The starting design was a 94-residue helical minibinder directed at a bacterial heavy-metal-associated domain protein.

Target sequence: MQTLELKIDGMTCGGCVNSVSRVLKAQAGVDDAQVELGRAVIRFDPAVTDAGKLRAAVEDAGYAVI

Starting binder: SMEDDIKDFEDSVKELEDAVNKAEKKIEPESPKLKLFIKIFREDIKELKSEIEELKKLVKNGDPDAKKKAREVEDAVPDIRERLRRFKKRHFNQ

Modelled complex:
């Protein structure tokens, strides 16, 4: 397991936290995702996914990853 | 006025809902990933509607928290609009 921290621009409402959490937890290889305003900390299996794929998933949902 | 602001918020929600419906129609390929993102947009809009209903109650009751709630709703609308714009650009080359 590895840990990734994402900084996410445009997260100014509480609903965004739930939405980002749902997106990340739906990704293969994600064990846990702790999301708060502007930040997500993800624990994942590097044999299944990687930091680039997880960033892309958040961007695919319409968020800007810093 | 708060009543005018509430009407503007409701108009914005309808616009966002119509935009999500249009985006969903463009997801012609059977893609569970894109359908998931559409579902998330619909959930965000549903939450926004609920926040507007709470705002209506605060205004009716003369609750001083109405102004704070109105500001939160006002901020949430452009966030969802920009996210939907980025989603469409990323997936539909708009």
């Amino acid at each position: 397991m590895q840990t990734l921290e994402l900084k996410i621009d445009g997260m100014t409402c509480g609903g965004c936290v739930n939405s980002v959490s749902r997106v990340l937890k739906a990704q293969a290889g994600v064990d846990d995702a702790q999301v708060e305003l502007g930040r997500a900390v993800i624990r994942f299996d590097p044999a299944v996914t990687d930091a680039g794929k997880l960033r892309a998933a958040v961007e695919d949902a319409g968020y800007a990853v810093i | 006025s708060m009543e005018d602001d509430i009407k503007d918020f409701e108009d914005s929600v309808k616009e966002l809902e119509d935009a999500v419906n249009k985006a969903e129609k463009k997801i012609e390929p059977e893609s569970p990933k894109l359908k998931l993102f559409i579902k998330i947009f619909r959930e965000d809009i549903k939450e926004l509607k609920s926040e507007i209903e709470e705002l209506k109650k605060l205004v009716k009751n003369g609750d001083p928290d109405a102004k704070k709630k109105a500001r939160e709703v006002e901020d949430a609308v452009p966030d969802i609009r920009e996210r939907l714009r980025r989603f469409k650009k990323r997936h539909f080359n708009q």

All structures and binding changes described here came from computation, and none was observed in an experiment.

The binder rested its second and third helices against the target. From helix 2, F37 lay against the target's V23, D60 and A61, I40 and D44 met its S19, and K33 and E43 formed salt bridges with its D60 and R22, respectively. From helix 3, D79, R83 and R86 reached the target's loops, while R90 and H91 joined K33 around its acidic E59–D60 patch. This design was the first running best.

## Mutant 1: S12A, F37M, R90K

Binder S12, in helix 1, had no steady target contact, F37 touched V23, D60 and A61, and R90 paired with E59 and D60. Together the substitutions likely made a looser binder than the running best. The mutant could not be placed reliably on the target, and no single substitution could be blamed.

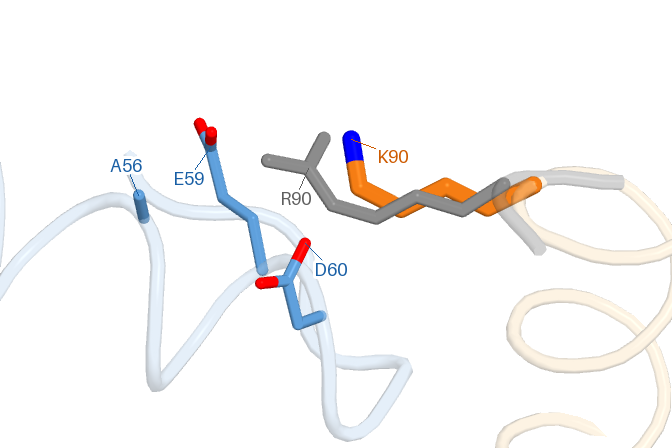
R90K near target A56, E59 and D60, with the old side chain gray, the new one orange and target residues blue. Dashes in these pictures mark polar contacts in a single prediction; some don't hold up in repeat predictions, and the text doesn't count them.

## Mutant 2: R90G

This substitution removed the helix 3 side chain that bridged to target E59 and D60. Following it, the binder was predicted to bind more weakly. No dependable arrangement emerged, but glycine cannot form those salt bridges and tends to destabilize helices, so either effect may have contributed.

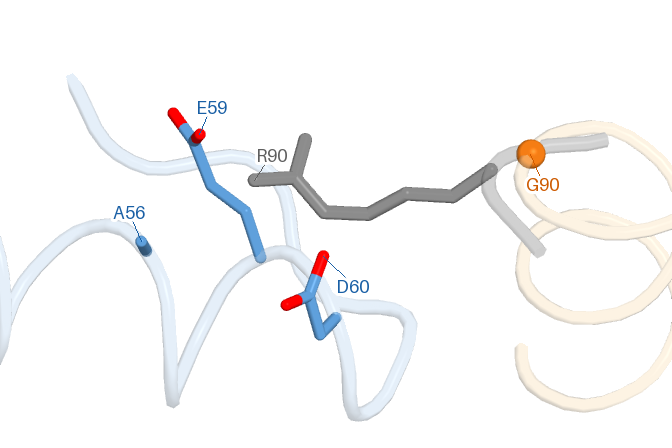
R90G near target A56, E59 and D60.

## Mutant 3: R83D

Binder R83 lay against the target's loop residues G62 and Y63, hydrogen-bonding to the latter. With aspartate there, predicted binding moved downward. The mutant's placement was uncertain, though a negative charge may be unwelcome near a target surface that already carries several acids.

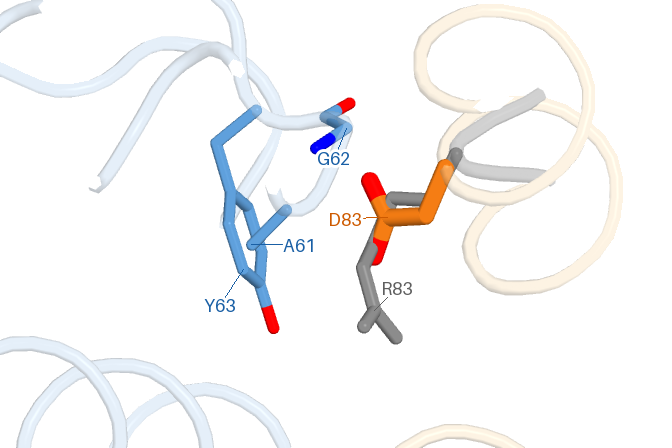
R83D, laid onto the earlier design's pose, near target A61, G62 and Y63.

## Mutant 4: F37R

Binder F37 covered V23, D60 and A61 on the target's helices. Arginine likely loosened binding. The complex could not be modelled with confidence; presumably, burying a charge beside valine and alanine cost more than any attraction to D60 repaid.

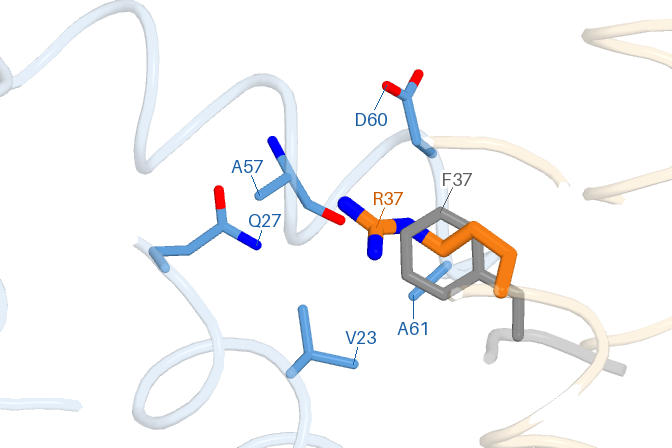
F37R among target V23, Q27, A57, D60 and A61.

## Mutant 5: E43R

This substitution reversed the charge of a helix 2 residue salt-bridged to target R22. Afterward, the binder was predicted to bind about as strongly as before, and E43 was retained. R43 still touched R22 despite their like charges, suggesting that the salt bridge contributed little, as is common for ion pairs exposed to water.

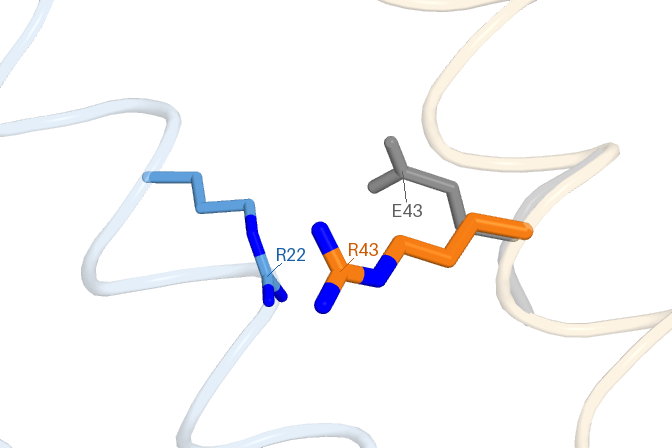
E43R beside target R22.

## Mutant 6: D79R, R83N, H91Y

In helix 3, D79, R83 and H91 hydrogen-bonded to the target's T12, Y63 and D60 backbone, respectively. With all three replaced, computed binding fell. Disrupted hydrogen bonds were a plausible cause, but there was no trustworthy structure to confirm this.

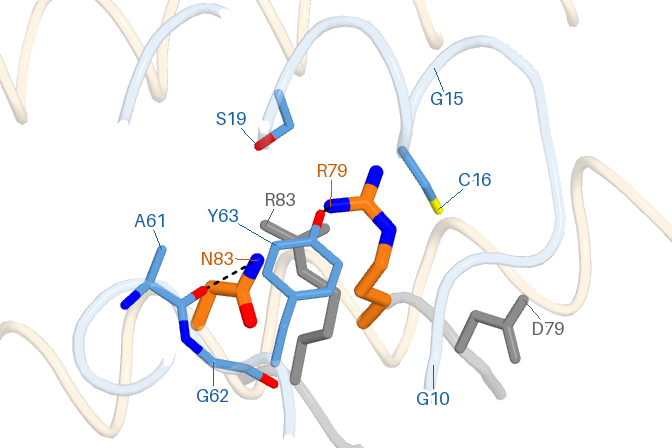
D79R and R83N near target G10, G15, C16, S19 and A61 to Y63.

## Mutant 7: E43Y, R83I, R90V

Uncharged side chains replaced the binder's partners for target R22, the G62–Y63 loop and the E59–D60 patch. The result was likely a looser binder. Its position on the target remained unresolved. Losing R90 had also hurt in mutant 2, although its share here could not be separated.

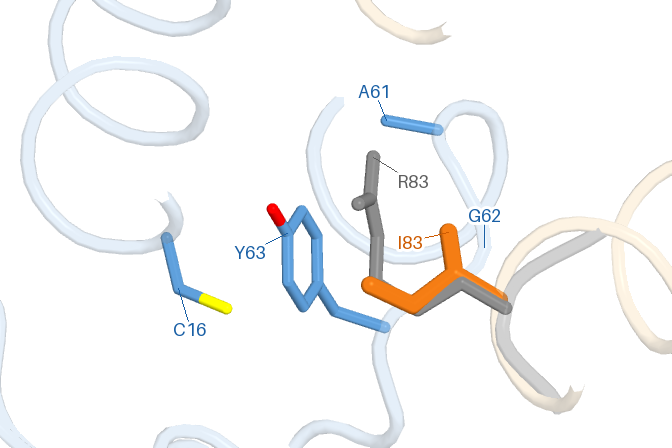
R83I, laid onto the earlier design's pose, near target C16, A61, G62 and Y63.

## Mutant 8: E43K

Lysine replaced the binder glutamate that paired with target R22. The mutant was expected to bind about as well as the running best, which remained the starting design. Like arginine, K43 stayed against R22, reinforcing the inference that charge mattered little here.

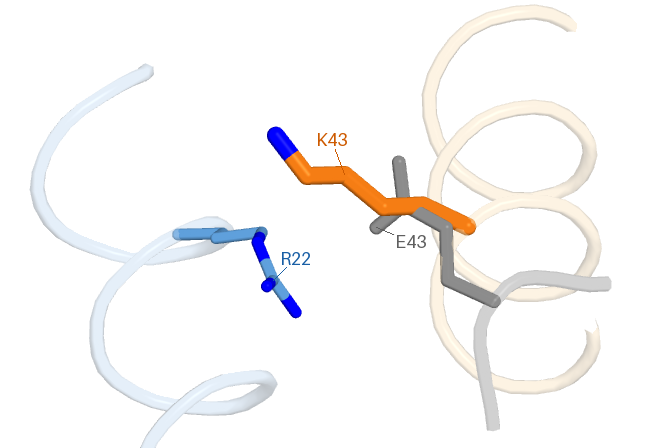
E43K beside target R22.

## Mutant 9: L36F

L36, in binder helix 2, only grazed target A26. With phenylalanine, predicted binding rose sharply, and this mutant became the running best. F36 rested against both V23 and A26, so the larger ring probably buried a nonpolar patch that leucine had hardly reached.

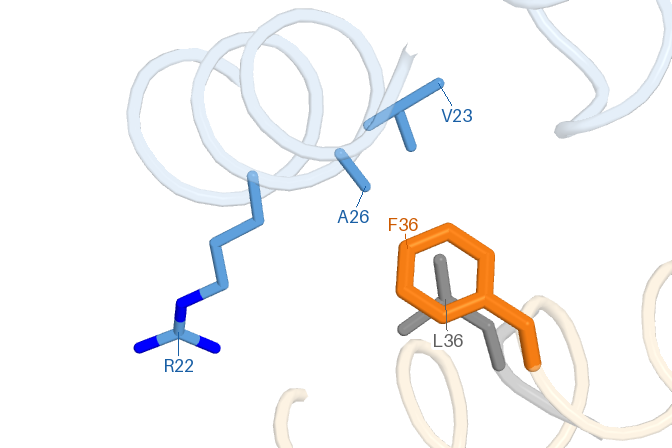
L36F near target R22, V23 and A26.

## Mutant 10: F36Y, F41Y, H91R

Binder F36 covered target V23 and A26, F41 brushed A61, and H91 hydrogen-bonded to the D60 backbone. These substitutions likely made the binder far looser and were dropped. No reliable complex emerged. Hydroxyl groups in nonpolar surroundings or loss of the histidine's bond could each have been costly.

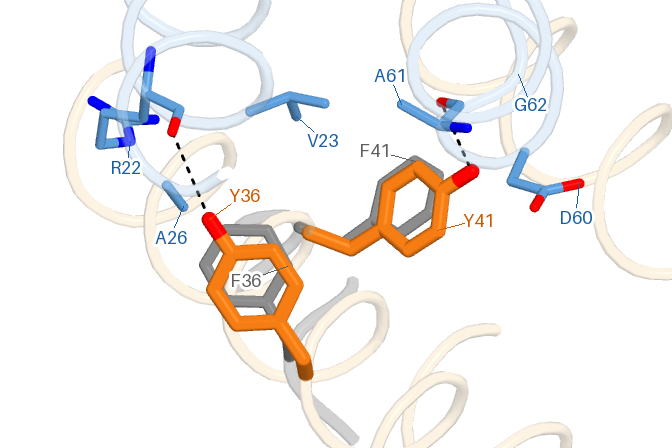
F36Y and F41Y near target R22, V23, A26 and D60 to G62.

## Mutant 11: R86H

R86, in binder helix 3, lay along the target's G62 and A64. Following the substitution, modelled binding was weaker, so arginine stayed. H86 touched only G62, perhaps because it was too short to span that stretch of loop.

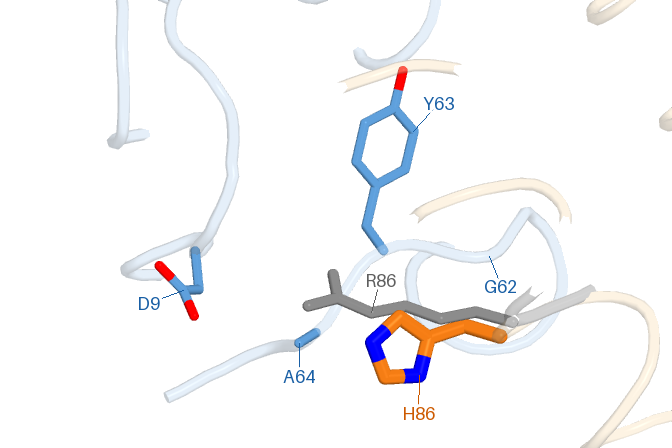
R86H near target D9, G62, Y63 and A64.

## Mutant 12: F37L

Binder F37, now next to F36, had been contacting target V23, D60 and A61. Leucine moved predicted binding upward, giving a new running best. L37 kept D60 and A61 but gave up V23, and binder D79 lost a hydrogen bond to the target's C13 backbone. These losses did not explain the gain; possibly a smaller hydrophobic residue fitted better once F36 covered V23.

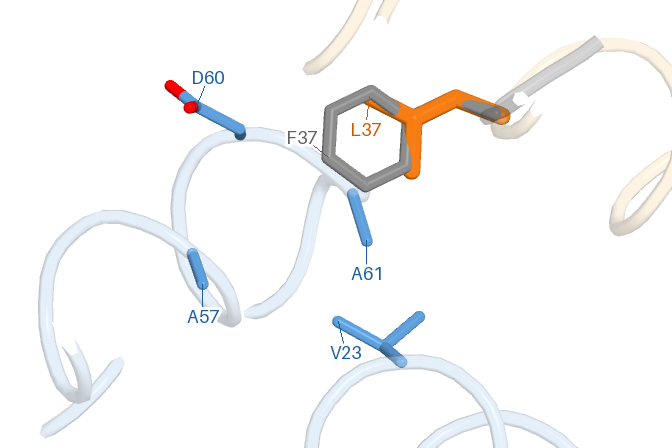
F37L among target V23, A57, D60 and A61.

## Mutant 13: K22E, E47R, R83A

Binder K22 in helix 1 and E47 in helix 2 had no lasting target contacts, whereas R83 met G62 and Y63. The combination likely left the binder neither tighter nor looser and was not kept. E22 stayed clear, R47 skimmed target G15 and N18, and A83 still touched the loop without a hydrogen bond. Binder D79 regained its bond to C13 and R86 gained a salt bridge to target D9, perhaps compensating.

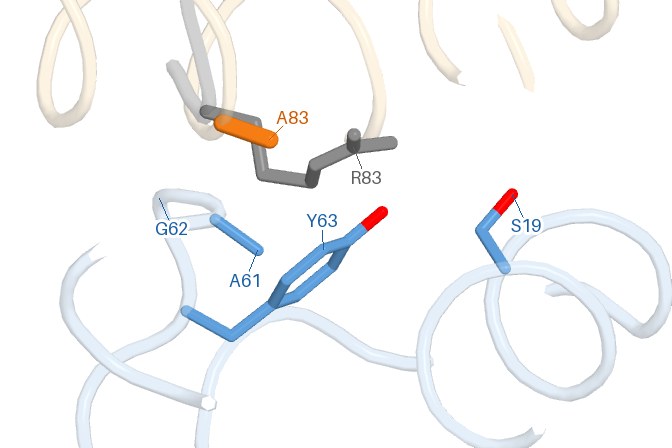
R83A near target S19, A61, G62 and Y63.

## Mutant 14: R83A

Here only binder R83, the hydrogen-bond partner of target Y63, was replaced. The binder was predicted to hold about as strongly as before, and the running best stood. A83 touched G62 and Y63, and the same D79 and R86 contacts appeared. Arginine thus seemed dispensable, which pointed to aspartate itself as the problem in mutant 3.

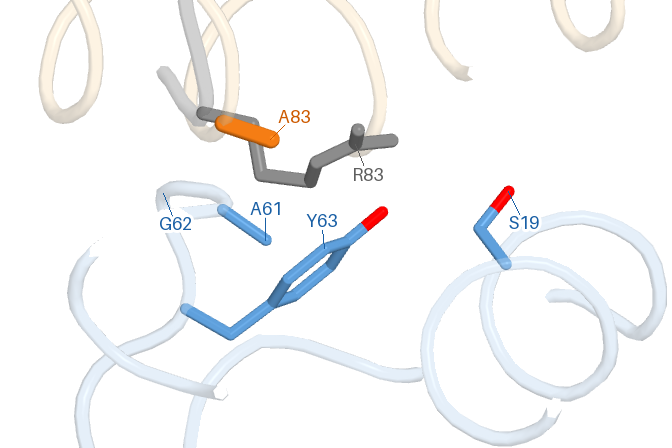
R83A beside target S19 and A61 to Y63.

## Mutant 15: F36G

Glycine removed the binder ring covering target V23 and A26. Computed binding dropped steeply. G36 made no steady contact, and binder K33 no longer nestled against target D60. Glycine may also have softened the helix, but the order of glycine, leucine and phenylalanine suggested that nonpolar reach mattered here.

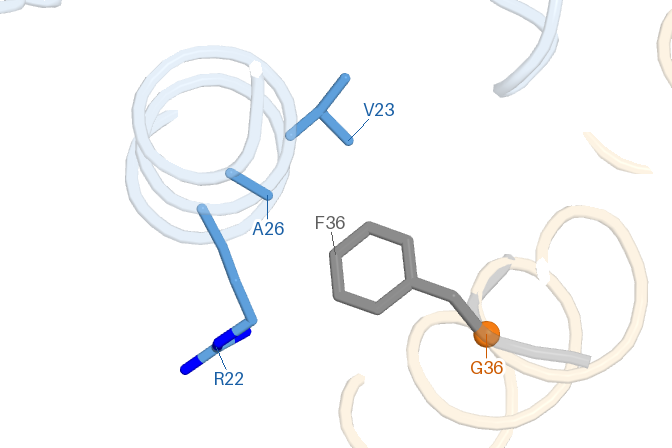
F36G near target R22, V23 and A26.

## Mutant 16: K22E, D44L, R83A

Binder K22 had no steady partner, D44 hydrogen-bonded to target S19, and R83 met G62 and Y63. The trio likely made a tighter binder, and all three were carried forward. L44 settled against target G15 and C16, A83 touched Y63, E22 stayed clear, and D79 recovered its bond to the C13 backbone. Since the other two substitutions had appeared in neutral mutants, nonpolar burial by L44 was a plausible explanation, but D44L was never tested alone.

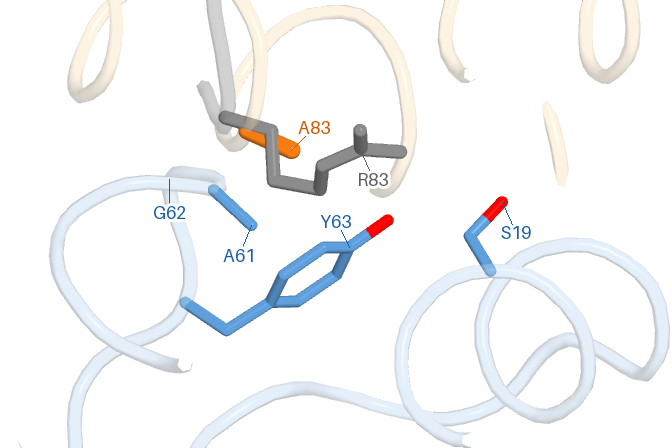
R83A with target S19, A61, G62 and Y63.

## Mutant 17: L37Y, D75Y, R90H

Binder L37 touched target D60 and A61, D75 in helix 3 grazed T12, and R90 bridged to E59 and D60. Following these substitutions, the binder was predicted to bind far more weakly. Y37 added contact with V23 and a hydrogen bond to the target's A57 backbone, while Y75 still only grazed T12. H90 hydrogen-bonded to D60 but formed no salt bridges. Lost charge pairing or crowding at position 37 may have outweighed the additions.

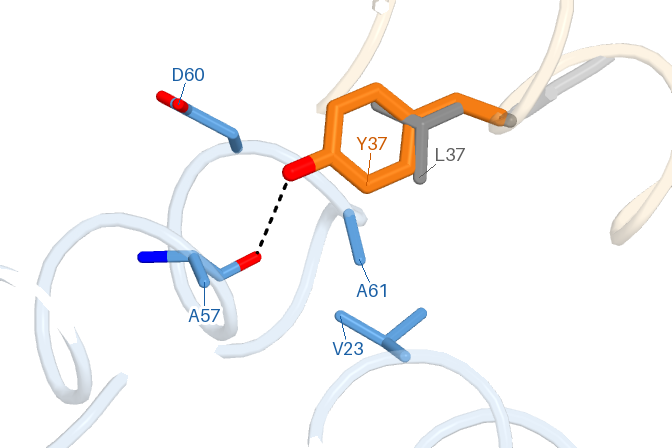
L37Y among target V23, A57, D60 and A61.

## Mutant 18: I40L

I40, in binder helix 2, sat against target S19 and R22. With leucine, predicted binding showed no clear shift, so isoleucine stayed. L40 met the same residues, suggesting that either isomer could fill the space. Elsewhere, binder K39 came near the like-charged R22, and K33 eased away from target D60.

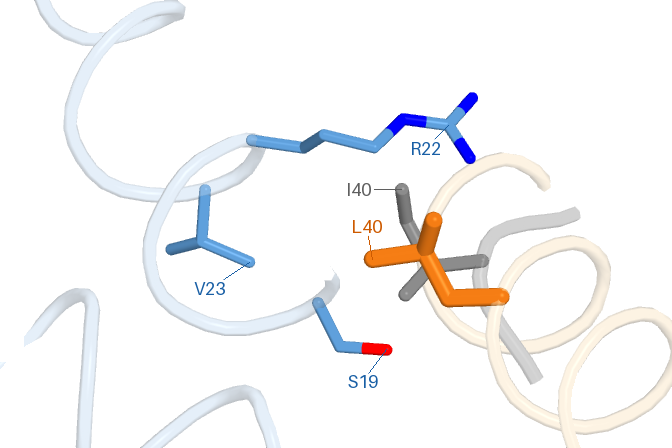
I40L near target S19, R22 and V23.

## Mutant 19: A83M

The binder's small A83 touched target Y63. Methionine likely made the binder far looser than the running best. M83 reached G62 as well as Y63, and binder D79 pressed against target T12, but L44 lost contact with C16. Arginine had matched alanine before L44 was present, so bulk at position 83 may have become costly only once it could disturb that leucine.

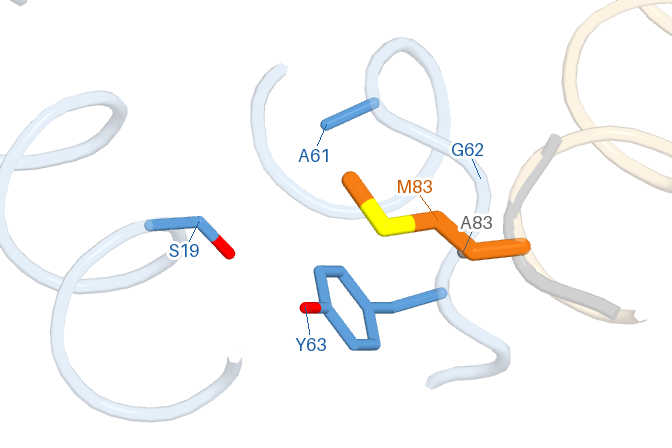
A83M near target S19, A61, G62 and Y63.

## The final design

Mutant 16 was the overall best, carrying K22E, L36F, F37L, D44L and R83A. It was predicted to bind far more strongly than the starting design, with a confidently modelled interface.

Final binder: SMEDDIKDFEDSVKELEDAVNEAEKKIEPESPKLKFLIKIFRELIKELKSEIEELKKLVKNGDPDAKKKAREVEDAVPDIREALRRFKKRHFNQ

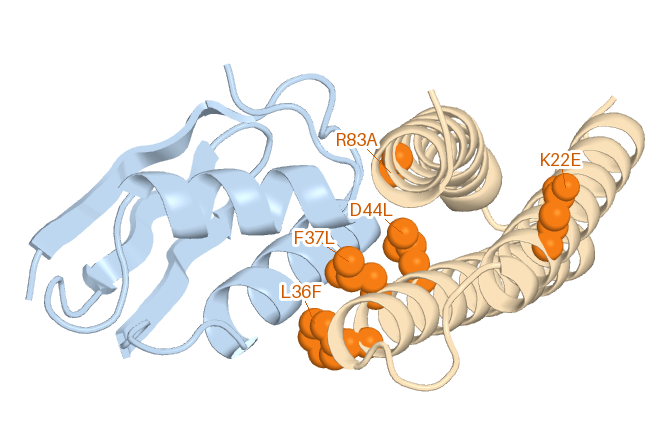
The final complex, with the target pale blue, the binder pale orange and side chains that differ from the start as orange spheres.

The predictions favored a hydrophobic stripe along binder helix 2: a large nonpolar ring at 36 over target V23 and A26, leucine at 37 against D60 and A61, and isoleucine or leucine at 40 beside S19 and R22. They also favored leucine at 44 over target G15 and C16, in combination with a small residue at 83 facing Y63.

Around that stripe, the favored design kept polar contacts. Binder K33, R90 and H91 engaged the target's acidic patch, D79 hydrogen-bonded to its T12–C13 loop, and the long R86 reached G62, although K33, D79 and H91 were never varied alone. Charge at binder position 43 mattered little. The changes to avoid, by these predictions, were stripping the side chain from 36 or 90, putting arginine at 37, shortening 86 to histidine, and giving 83 either an acid or, alongside L44, a bulky side chain.